The target is a 16S rRNA methyltransferase from a Thermococci archaeon, possibly just one domain of it: MDFNHYFSERPKSREKIFTIKFEFRGLVFSFQTSPGVFSYRRIDTGTRVLLKHIILGRDWEILDLGCGYGVIGIVLSRFCKRVVMTDVNQRAVELAKRNLVLNSVENAEVRLGHLYDPIEEERFHSIICNPPISAGFSLIEEIISGAKEHLLKGGVLQMVARRRKGGRRIMELMEENFGNAKEIGKESGFGVYLSEK

The starting binder is a 122-residue nanobody: QVQLVESGGGLVQPGGSLRLSCAASGFTISNYEMGWYRQAPGKQRELVARFISFGSKNYADSVKGRFTISGDNAKNTVYLQMNSLKPEDTAVYYCNAYSRYLGASPDEYDYWGQGTQVTVSS

Co-folded model of the target and the binder:
């Protein structure tokens, strides 16, 4: 069945590609973004706060859960052994893969899938997540409750959220699921929260 | 002022043992990835042993089973127990502290001690 598009003879807007530069620890990163991915016009403040306050080991293998166009995973790749990046949004995954190449990252990979589905049985030293509070707390509960199965013994879940828009509830859920939770940093109304398996 | 002070080096016969100490001041060792490296004359500095997070430890293949890294948070000190020493273990041994905080300032990324000499000879 053909749809008549005669009325729309003007070319549809081309997908715009934005380039964002980001400096961290004296290194310069570049990210291609486009409409349809989270924070496509600038690096999200929550992500900036997360990067400044998380812990990371040089030999760690980590999971960037909900990676978007790749800021967290790509920056962390310079400071750890291996990064696995996942997102449910196919456009985000495509951009993240392009951004790996753009930043010459060889120790990271991007997988399409919902939460831990593309991870199966893998375990990590850390899982790192800037969760979408707007998606509702049932998704955040899944993120937190599923994390222990994908952490090595003593591994850590690290999350960022606005302290007054869900951050305290996230910390409570982390305490309930891990038996421990702490705020390891706060800045600009965001908190960074950590639980150890 | 941040300092790492190594001690316990010296001359020892093959098959002997030494225990190195690294006393840290100006920071808390639990916030750092602590380790020992060594450099023999004319060689590049190499990893000997270090803590990785979560109680795990990483050893160079050449020292596995003979050397043990340990720590005492109350004394802010890390140790290297060296057993069954060989002439090829002769080197200057350095303590290193690597920050676990990704956002640490440039002058807090890592710290090195001045080193302590270990000589294994008859």
């Amino acid at each position: 069945m053909d749809f008549n598009h005669y009325f729309s003879e003007r070319p549809k807007s081309r997908e715009k590609i934005f380039t964002i530069k980001f400096e961290f620890r004296g290194l310069v990163f570049s990210f291609q973004t486009s409409p349809g991915v989270f924070s496509y016009r600038r690096i999200d403040t929550g992500t900036r706060v997360l990067l400044k306050h998380i812990i990371l080991g040089r030999d760690w293998e980590i999971l960037d859960l909900g990676c978007g166009y790749g800021v967290i995973g790509i920056v962390l790749s310079r400071f750890c052994k291996r990064v696995v990046m996942t997102d449910v949004n196919q456009r985000a995954v495509e951009l993240a893969k392009r951004n790996l190449v753009l930043n010459s990252v060889e120790n990271a990979e991007v997988r399409l899938g919902h939460l831990y589905d593309p991870i199966e049985e893998e375990r990590f030293h850390s899982i790192i997540c800037n969760p979408p509070i707007s998606a509702g707390f049932s998704l955040i509960e899944e993120i937190i409750s599923g994390a222990k199965e994908h952490l090595l013994k003593g591994g850590v879940l690290q999350m960022v959220a606005r302290r007054r828009k869900g951050g305290r509830r996230i910390m409570e859920l982390m305490e309930e699921n891990f038996g421990n939770a702490k705020e390891i940093g706060k800045e600009s109304g965001f908190g960074v929260y950590l639980s150890e398996k | 002022q941040v300092q790492l002070v190594e001690s316990g080096g010296g001359l020892v016969q093959p098959g002997g043992s030494l225990r190195l100490s690294c006393a840290a001041s100006g920071f808390t060792i639990s916030n750092y990835e602590m380790g020992w490296y060594r450099q023999a004359p004319g060689k590049q500095r190499e990893l000997v042993a270090r803590f990785i997070s979560f109680g795990s430890k990483n050893y160079a293949d050449s020292v596995k089973g003979r050397f043990t890294i340990s720590g005492d948070n109350a004394k802010n000190t890390v140790y290297l127990q060296m057993n069954s020493l060989k002439p090829e273990d002769t080197a200057v041994y350095y303590c290193n502290a690597y920050s676990r905080y990704l956002g640490a300032s440039p002058d807090e990324y890592d710290y090195w001690g001045q080193g302590t000499q270990v000589t294994v000879s008859s």

Residues are numbered sequentially along each chain, with no antibody numbering scheme. The site centres on the target's stretch from Ile54 to Trp60, mostly loop, which includes the charged pair Arg58 and Asp59. The nanobody's CDR3 reaches the target's Phe24, Arg25, Leu76 and Phe79, while CDR2 meets the target's Trp60, His125, Gly154 and Gly155.

All structures here are computed, and every effect on binding is a judgment from a model's scoring of the interface, with nothing measured. Each design is made from, and compared with, the best so far, called the baseline.

Phe54→Trp/Gly103→Gln is predicted to bind much more weakly. In the baseline, the nanobody's Phe54 lies against the target's Trp60, His125, Gly154 and Gly155, and its Gly103 just grazes the target's Phe24, Leu51 and Lys52. Both substitutions add bulk close to the target, so crowding is plausible, but the variant cannot be placed reliably enough to tell.

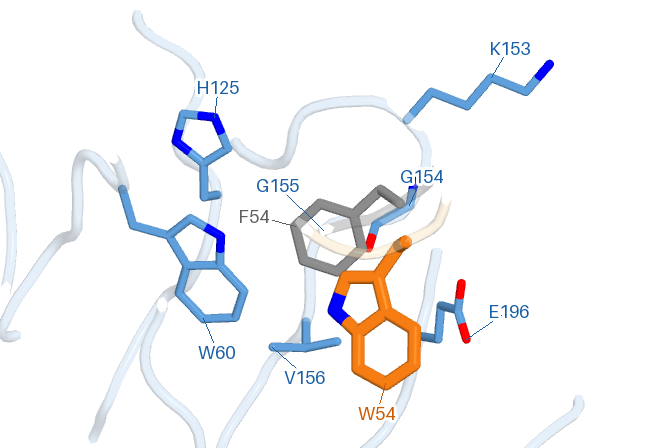
Phe54→Trp near the target's Trp60, His125, Gly154 and Gly155, with the old side chain gray, the new one orange and target residues blue. Here and below, any dashes link polar atoms that lie close in one sampled model; a bond that most other predictions lack is treated as absent in the text.

Ser53→Gly/Leu102→Pro gives a large predicted gain and becomes the baseline. In CDR2, glycine gives up the serine's steady contact with the target's Trp60. In CDR3, proline keeps the leucine's hydrophobic partners on the target, Phe24, Ile54, Leu76 and Phe79, and adds Leu56. A backbone hydrogen bond to the target's Arg25 survives, while one to its Ile54 goes, as expected for a residue with no amide hydrogen. Proline may stiffen the loop in a useful shape, though the glycine could equally contribute.

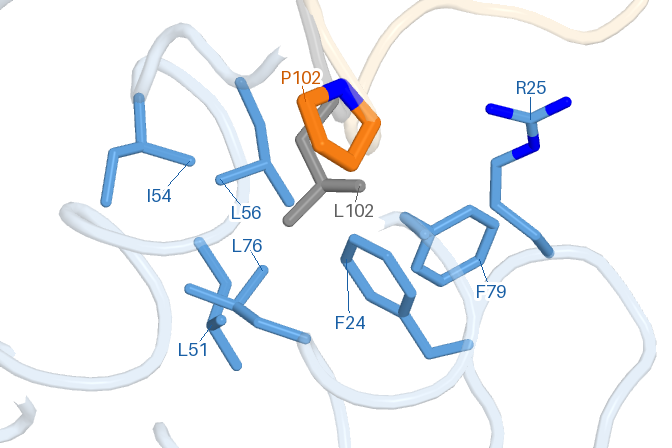
Leu102→Pro among the target's Phe24, Ile54, Leu56, Leu76 and Phe79.

Arg50→Gln/Arg100→His is far inferior by the score, and its placement is uncertain. The nanobody's Arg50 forms a salt bridge with the target's Asp59, despite lying against the like-charged Arg58, and neutral glutamine cannot replace that charge pairing. The nanobody's Arg100 hydrogen-bonds to the target's Leu56 backbone to backbone, which histidine could in principle do too. The salt bridge is the more obvious suspect.

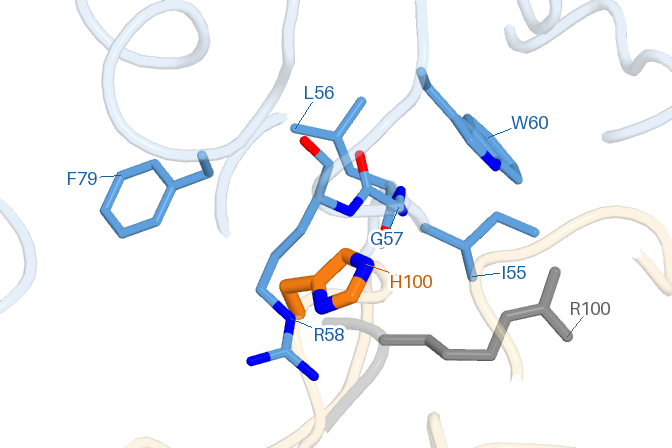
Arg100→His laid onto the baseline pose, near the target's Ile55, Leu56 and Arg58.

With Phe54→Leu/Tyr98→Asp, the modelled interaction gets much weaker, and no dependable pose emerges. Leucine keeps position 54 hydrophobic. The CDR3 residue Tyr98 rests against the target's Arg58, and although aspartate offers a complementary charge, it is much shorter and has no flat face for the arginine to lie on.

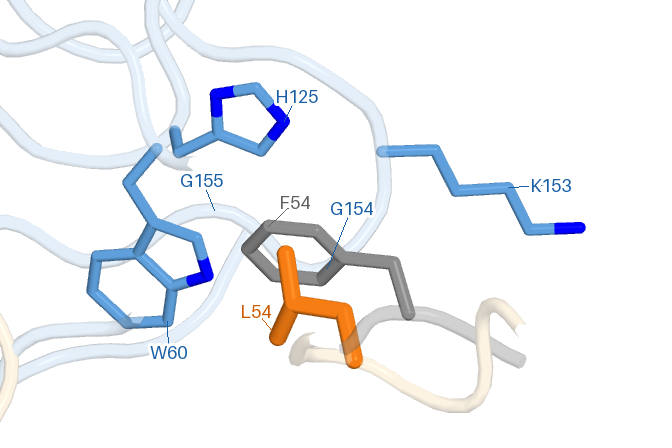
Phe54→Leu laid onto the baseline pose, beside the target's Trp60, His125 and Gly154.

Phe54→Leu/Ser105→Pro is predicted to bind more tightly and is carried forward. Leucine retains the target's His125, Gly154 and Gly155 and trades Trp60 for Leu152. Position 105 in CDR3 has no lasting target contact before or after, so any benefit from proline is probably through loop shape. Since leucine is acceptable at 54 here, the previous loss points to Tyr98→Asp.

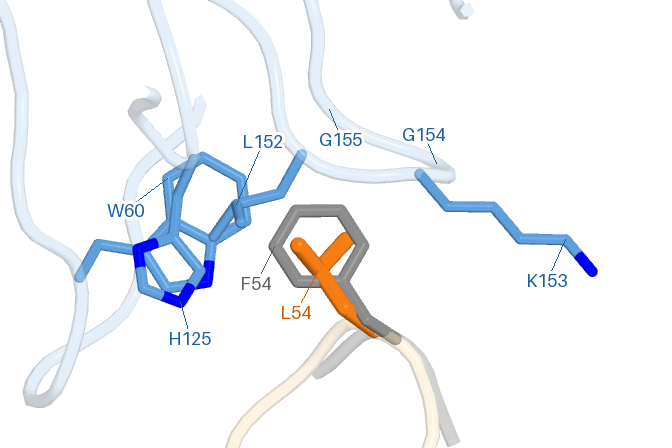
Phe54→Leu beside the target's His125, Leu152, Gly154 and Gly155.

Ile52→Arg/Leu54→Thr brings a large predicted loss. The new CDR2 arginine keeps the isoleucine's contact with the target's Asp59 and adds a salt bridge to it. Threonine, however, touches only the target's Gly154, letting go of His125, Leu152 and Gly155. An extra charge pair apparently fails to make up for the emptied patch, and the arginine may carry its own cost next to the nanobody's Arg50.

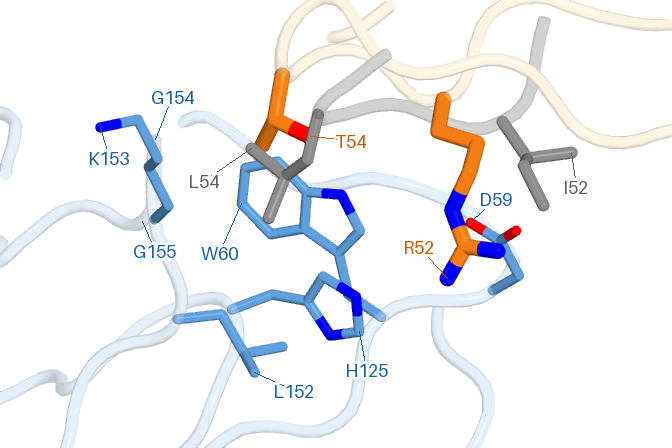
Ile52→Arg/Leu54→Thr with the target's Asp59, His125, Leu152 and Gly154.

Ile52→Val/Asp110→Glu is superior by the score and becomes the baseline. Valine touches the target's Asp59 just as isoleucine does, and neither acid at position 110 in CDR3 holds a steady target contact. The contacts do not explain this gain. In the new baseline, the nanobody's Leu54 reaches the target's Trp60 in place of Leu152, and its Pro102 no longer shows the Leu76 contact or the Arg25 hydrogen bond.

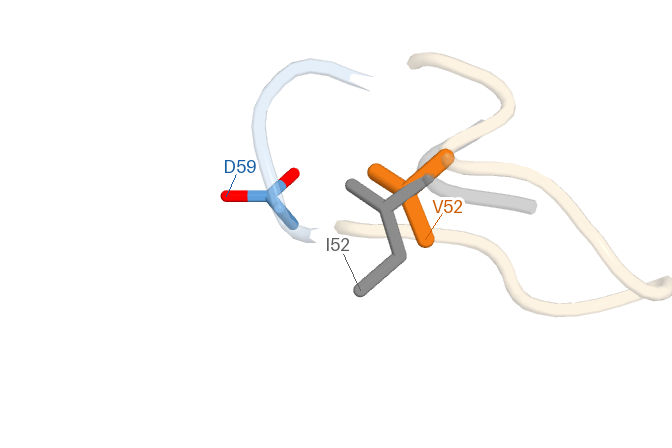
Ile52→Val next to the target's Asp59.

Glu33→Asp/Pro102→Gln is predicted to bind far more weakly, with no trustworthy pose. The CDR1 residue Glu33 touches the target's Gly57 and holds its Arg58 through both a salt bridge and a hydrogen bond to the backbone. Aspartate keeps the charge but may be too short for that arrangement. Glutamine, meanwhile, puts a polar group where proline meets a hydrophobic patch. Either could account for the loss.

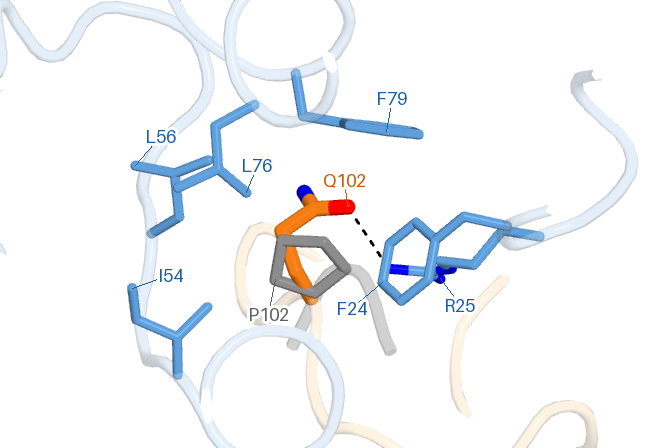
Pro102→Gln among the target's Phe24, Ile54, Leu56 and Phe79.

Leu54→Val/Glu110→Asp makes the modelled interaction much weaker. Position 110 returns to its starting residue and still stays clear of the target. Valine, like threonine earlier, keeps only the target's Gly154, losing Trp60, His125 and Gly155. This suggests that being hydrophobic is not enough at 54 and that reach matters too, although the reversion at 110 may share the blame.

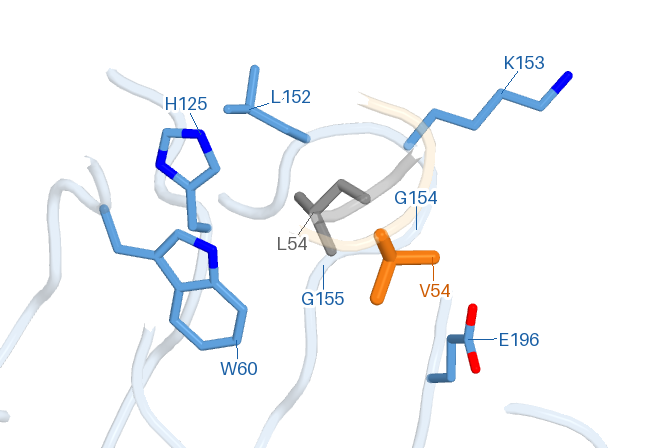
Leu54→Val near the target's Trp60, His125, Gly154 and Gly155.

Arg50→Gln/Pro102→Tyr scores as far inferior, and the model cannot settle on a pose. Glutamine again removes the charge that pairs with the target's Asp59. Tyrosine asks the patch formed by the target's Phe24, Ile54, Leu56 and Phe79 to accept a large ring and a hydroxyl where compact proline sits.

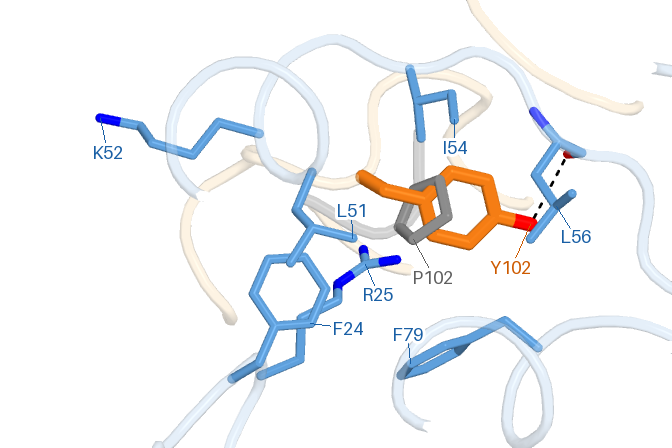
Pro102→Tyr beside the target's Phe24, Ile54, Leu56 and Phe79.

Arg50→Phe/Leu54→His is a large predicted loss, again with uncertain placement. Phenylalanine could lie against the target's Arg58, but it cannot form a salt bridge with Asp59. Histidine brings a polar ring to the spot by the target's Trp60 and His125 that leucine fills. Every replacement of the nanobody's Arg50 has fared badly, though always with a second substitution.

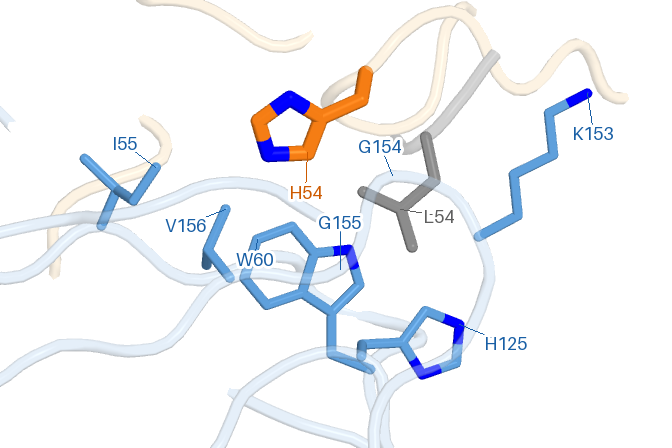
Leu54→His laid onto the baseline pose, near the target's Trp60, His125 and Gly155.

For Tyr98→Arg/Arg100→Ser, predicted binding is much weaker and the pose is unresolved. Arginine at 98 would put a positive charge against the target's Arg58, where the tyrosine ring lies, so repulsion is a likely factor. Serine could keep the backbone bond to the target's Leu56, but any support the long arginine gives CDR3 would be gone.

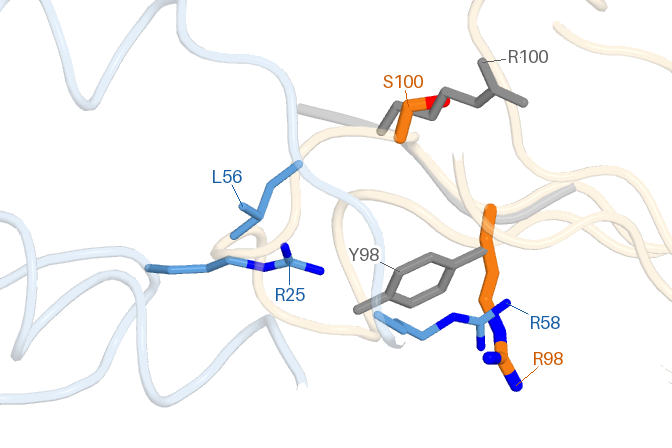
Tyr98→Arg/Arg100→Ser laid onto the baseline pose, with the target's Arg25, Leu56 and Arg58.

Tyr101→Ala/Tyr109→Lys is far inferior by the score and yields no reliable complex. These CDR3 tyrosines cover the target's Ile55 and Arg25, respectively. Alanine removes most of the surface available to the isoleucine, and lysine brings like charge toward the arginine. Both changes look unfavorable, and their effects cannot be separated.

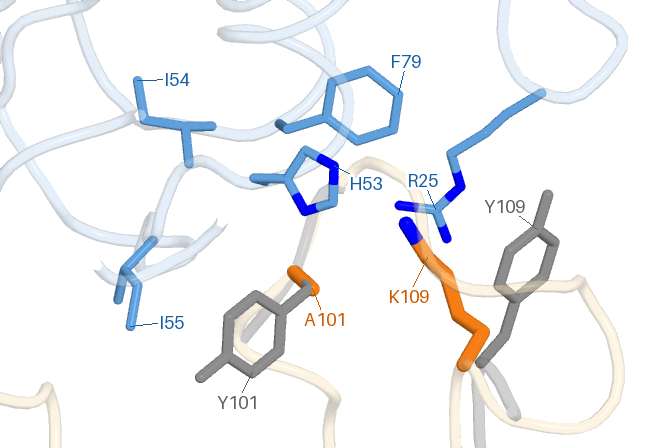
Tyr101→Ala/Tyr109→Lys near the target's Ile55 and Arg25.

With Gly103→Ala/Tyr109→Gly, the modelled interaction weakens sharply. Alanine presses against the target's Phe24 and Lys52, which glycine only brushes, and the nanobody's Ala104 gains a backbone hydrogen bond to the target's Arg25. But position 109 loses its hold on that arginine. Farther away, the nanobody's Glu33 loses its hydrogen bond to the backbone of the target's Arg58, and its Val52 leaves the target's Asp59. The new local contacts may come at the price of shifting the whole binder.

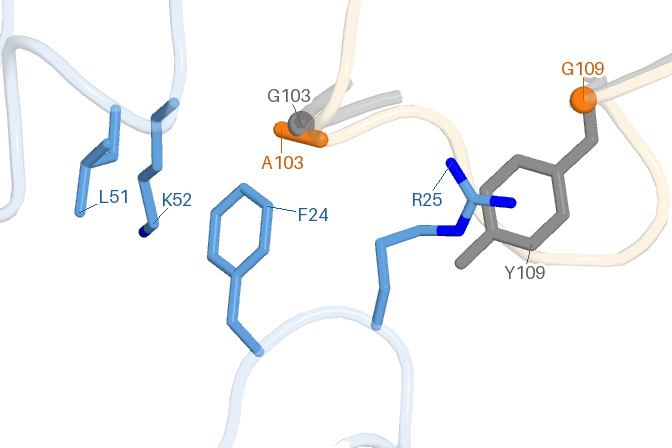
Gly103→Ala/Tyr109→Gly with the target's Phe24, Arg25 and Lys52.

Glu33→Leu/Tyr109→Thr gives a large predicted loss and cannot be positioned with confidence. Leucine's side chain can form neither the salt bridge nor the hydrogen bond that glutamate makes with the target's Arg58. Threonine offers the target's Arg25 far less surface than tyrosine does. The design thus takes a partner from both arginines.

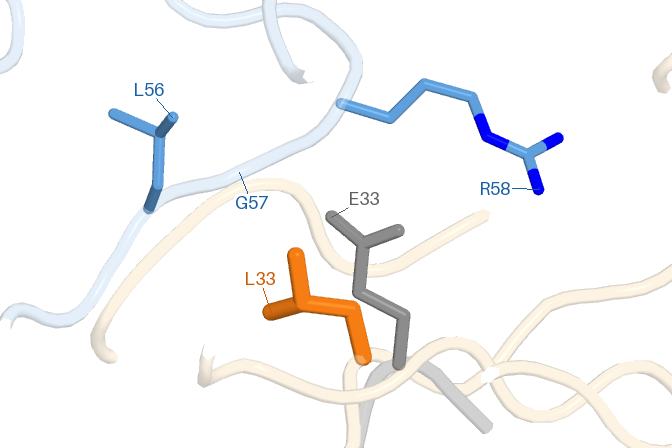
Glu33→Leu beside the target's Leu56, Gly57 and Arg58.

Gly53→His/Tyr98→Arg is predicted to bind much more weakly, with no convincing pose. The nanobody's Gly53 only skims the target's Trp60, and histidine may crowd it or strain the CDR2 turn. Arginine at 98 once more faces the target's Arg58. Its presence in both this design and an earlier large loss strengthens the suspicion without isolating it.

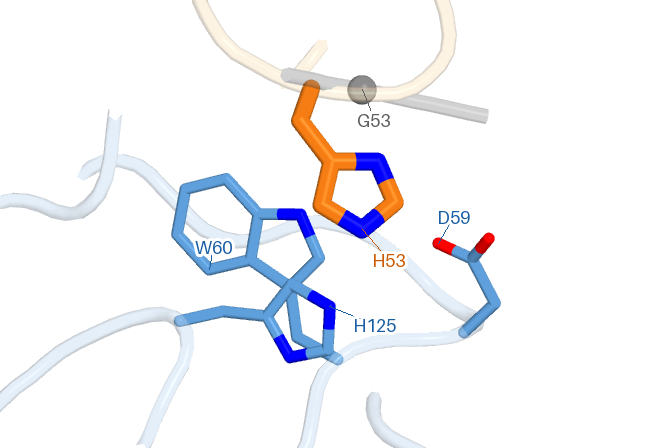
Gly53→His near the target's Asp59, Trp60 and His125.

Leu54→Phe/Pro102→Leu is inferior by the score, though less severely than the other losses. Both positions return to their starting residues. Phenylalanine touches the target's Trp60, Gly154 and Val156 but misses His125 and Gly155. Leucine covers the same hydrophobic patch as proline, adds contact with the target's Arg25, and restores backbone hydrogen bonds to its Arg25 and Ile54. Extra hydrogen bonds do not guarantee a better prediction, and the baseline's leucine and proline are preferred as a pair.

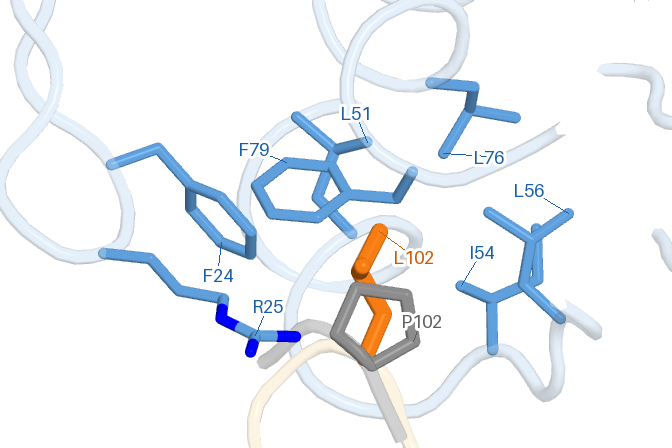
Pro102→Leu among the target's Phe24, Arg25, Ile54, Leu56 and Phe79.

Leu54→Ile/Gly103→Ala makes the modelled interaction far weaker. Isoleucine abandons all of leucine's partners and touches the target's Glu196 instead. Like threonine and valine, it branches right next to the backbone, a shape that seems to suit this patch poorly. Alanine again meets the target's Phe24 and Lys52, and again the nanobody loses its Glu33 hydrogen bond and its Val52 contact. That repeated pattern suggests that even a methyl group at 103 disturbs the fit.

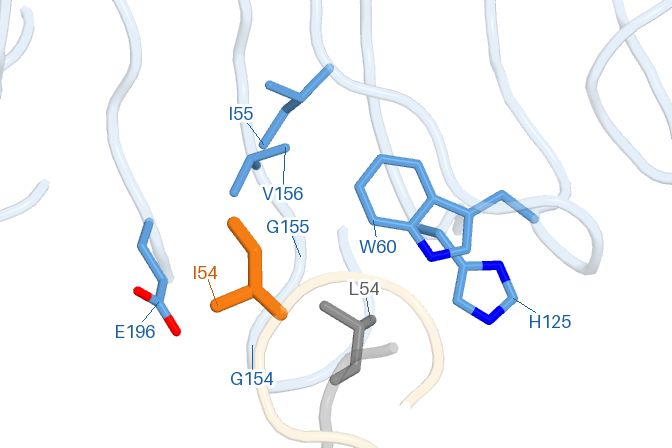
Leu54→Ile near the target's Trp60, His125, Gly154 and Glu196.

The best design overall is the baseline reached with Ile52→Val/Asp110→Glu, which also carries Ser53→Gly/Phe54→Leu/Leu102→Pro/Ser105→Pro. It has a confidently modelled interface and is predicted to bind much more tightly than the start: QVQLVESGGGLVQPGGSLRLSCAASGFTISNYEMGWYRQAPGKQRELVARFVGLGSKNYADSVKGRFTISGDNAKNTVYLQMNSLKPEDTAVYYCNAYSRYPGAPPDEYEYWGQGTQVTVSS

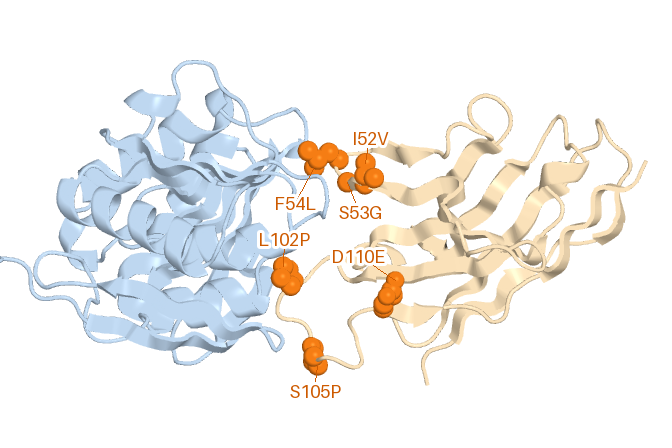
The final complex, with the target pale blue, the nanobody pale orange and side chains that differ from the start as orange spheres.

Because the substitutions come in pairs, what this target wants is partly inferred. At the centre, the predictions favor complementing the target's Arg58 and Asp59: glutamate at binder position 33 and a tyrosine ring at 98 for the arginine, and arginine at 50 with a compact valine at 52 for the aspartate. On one side, they favor leucine at binder position 54 against the target's Trp60, His125, Gly154 and Gly155, with glycine beside it at 53. On the other, they favor proline at 102 against the target's Phe24, Ile54, Leu56 and Phe79.

The favored CDR3 also keeps Arg100, whose backbone bonds to the target's Leu56, and tyrosines at 101 and 109 to cover the target's Ile55 and Arg25. Its Pro105 and Glu110 arrive with predicted gains but have no steady target contact.

The predictions argue against shortening or neutralizing the binder's charged residues at 33 and 50, putting either charge at 98, removing the rings at 101 and 109, or enlarging the glycines at 53 and 103. They also disfavor polar or oversized side chains at 54 and 102 and, at 54, those that branch next to the backbone.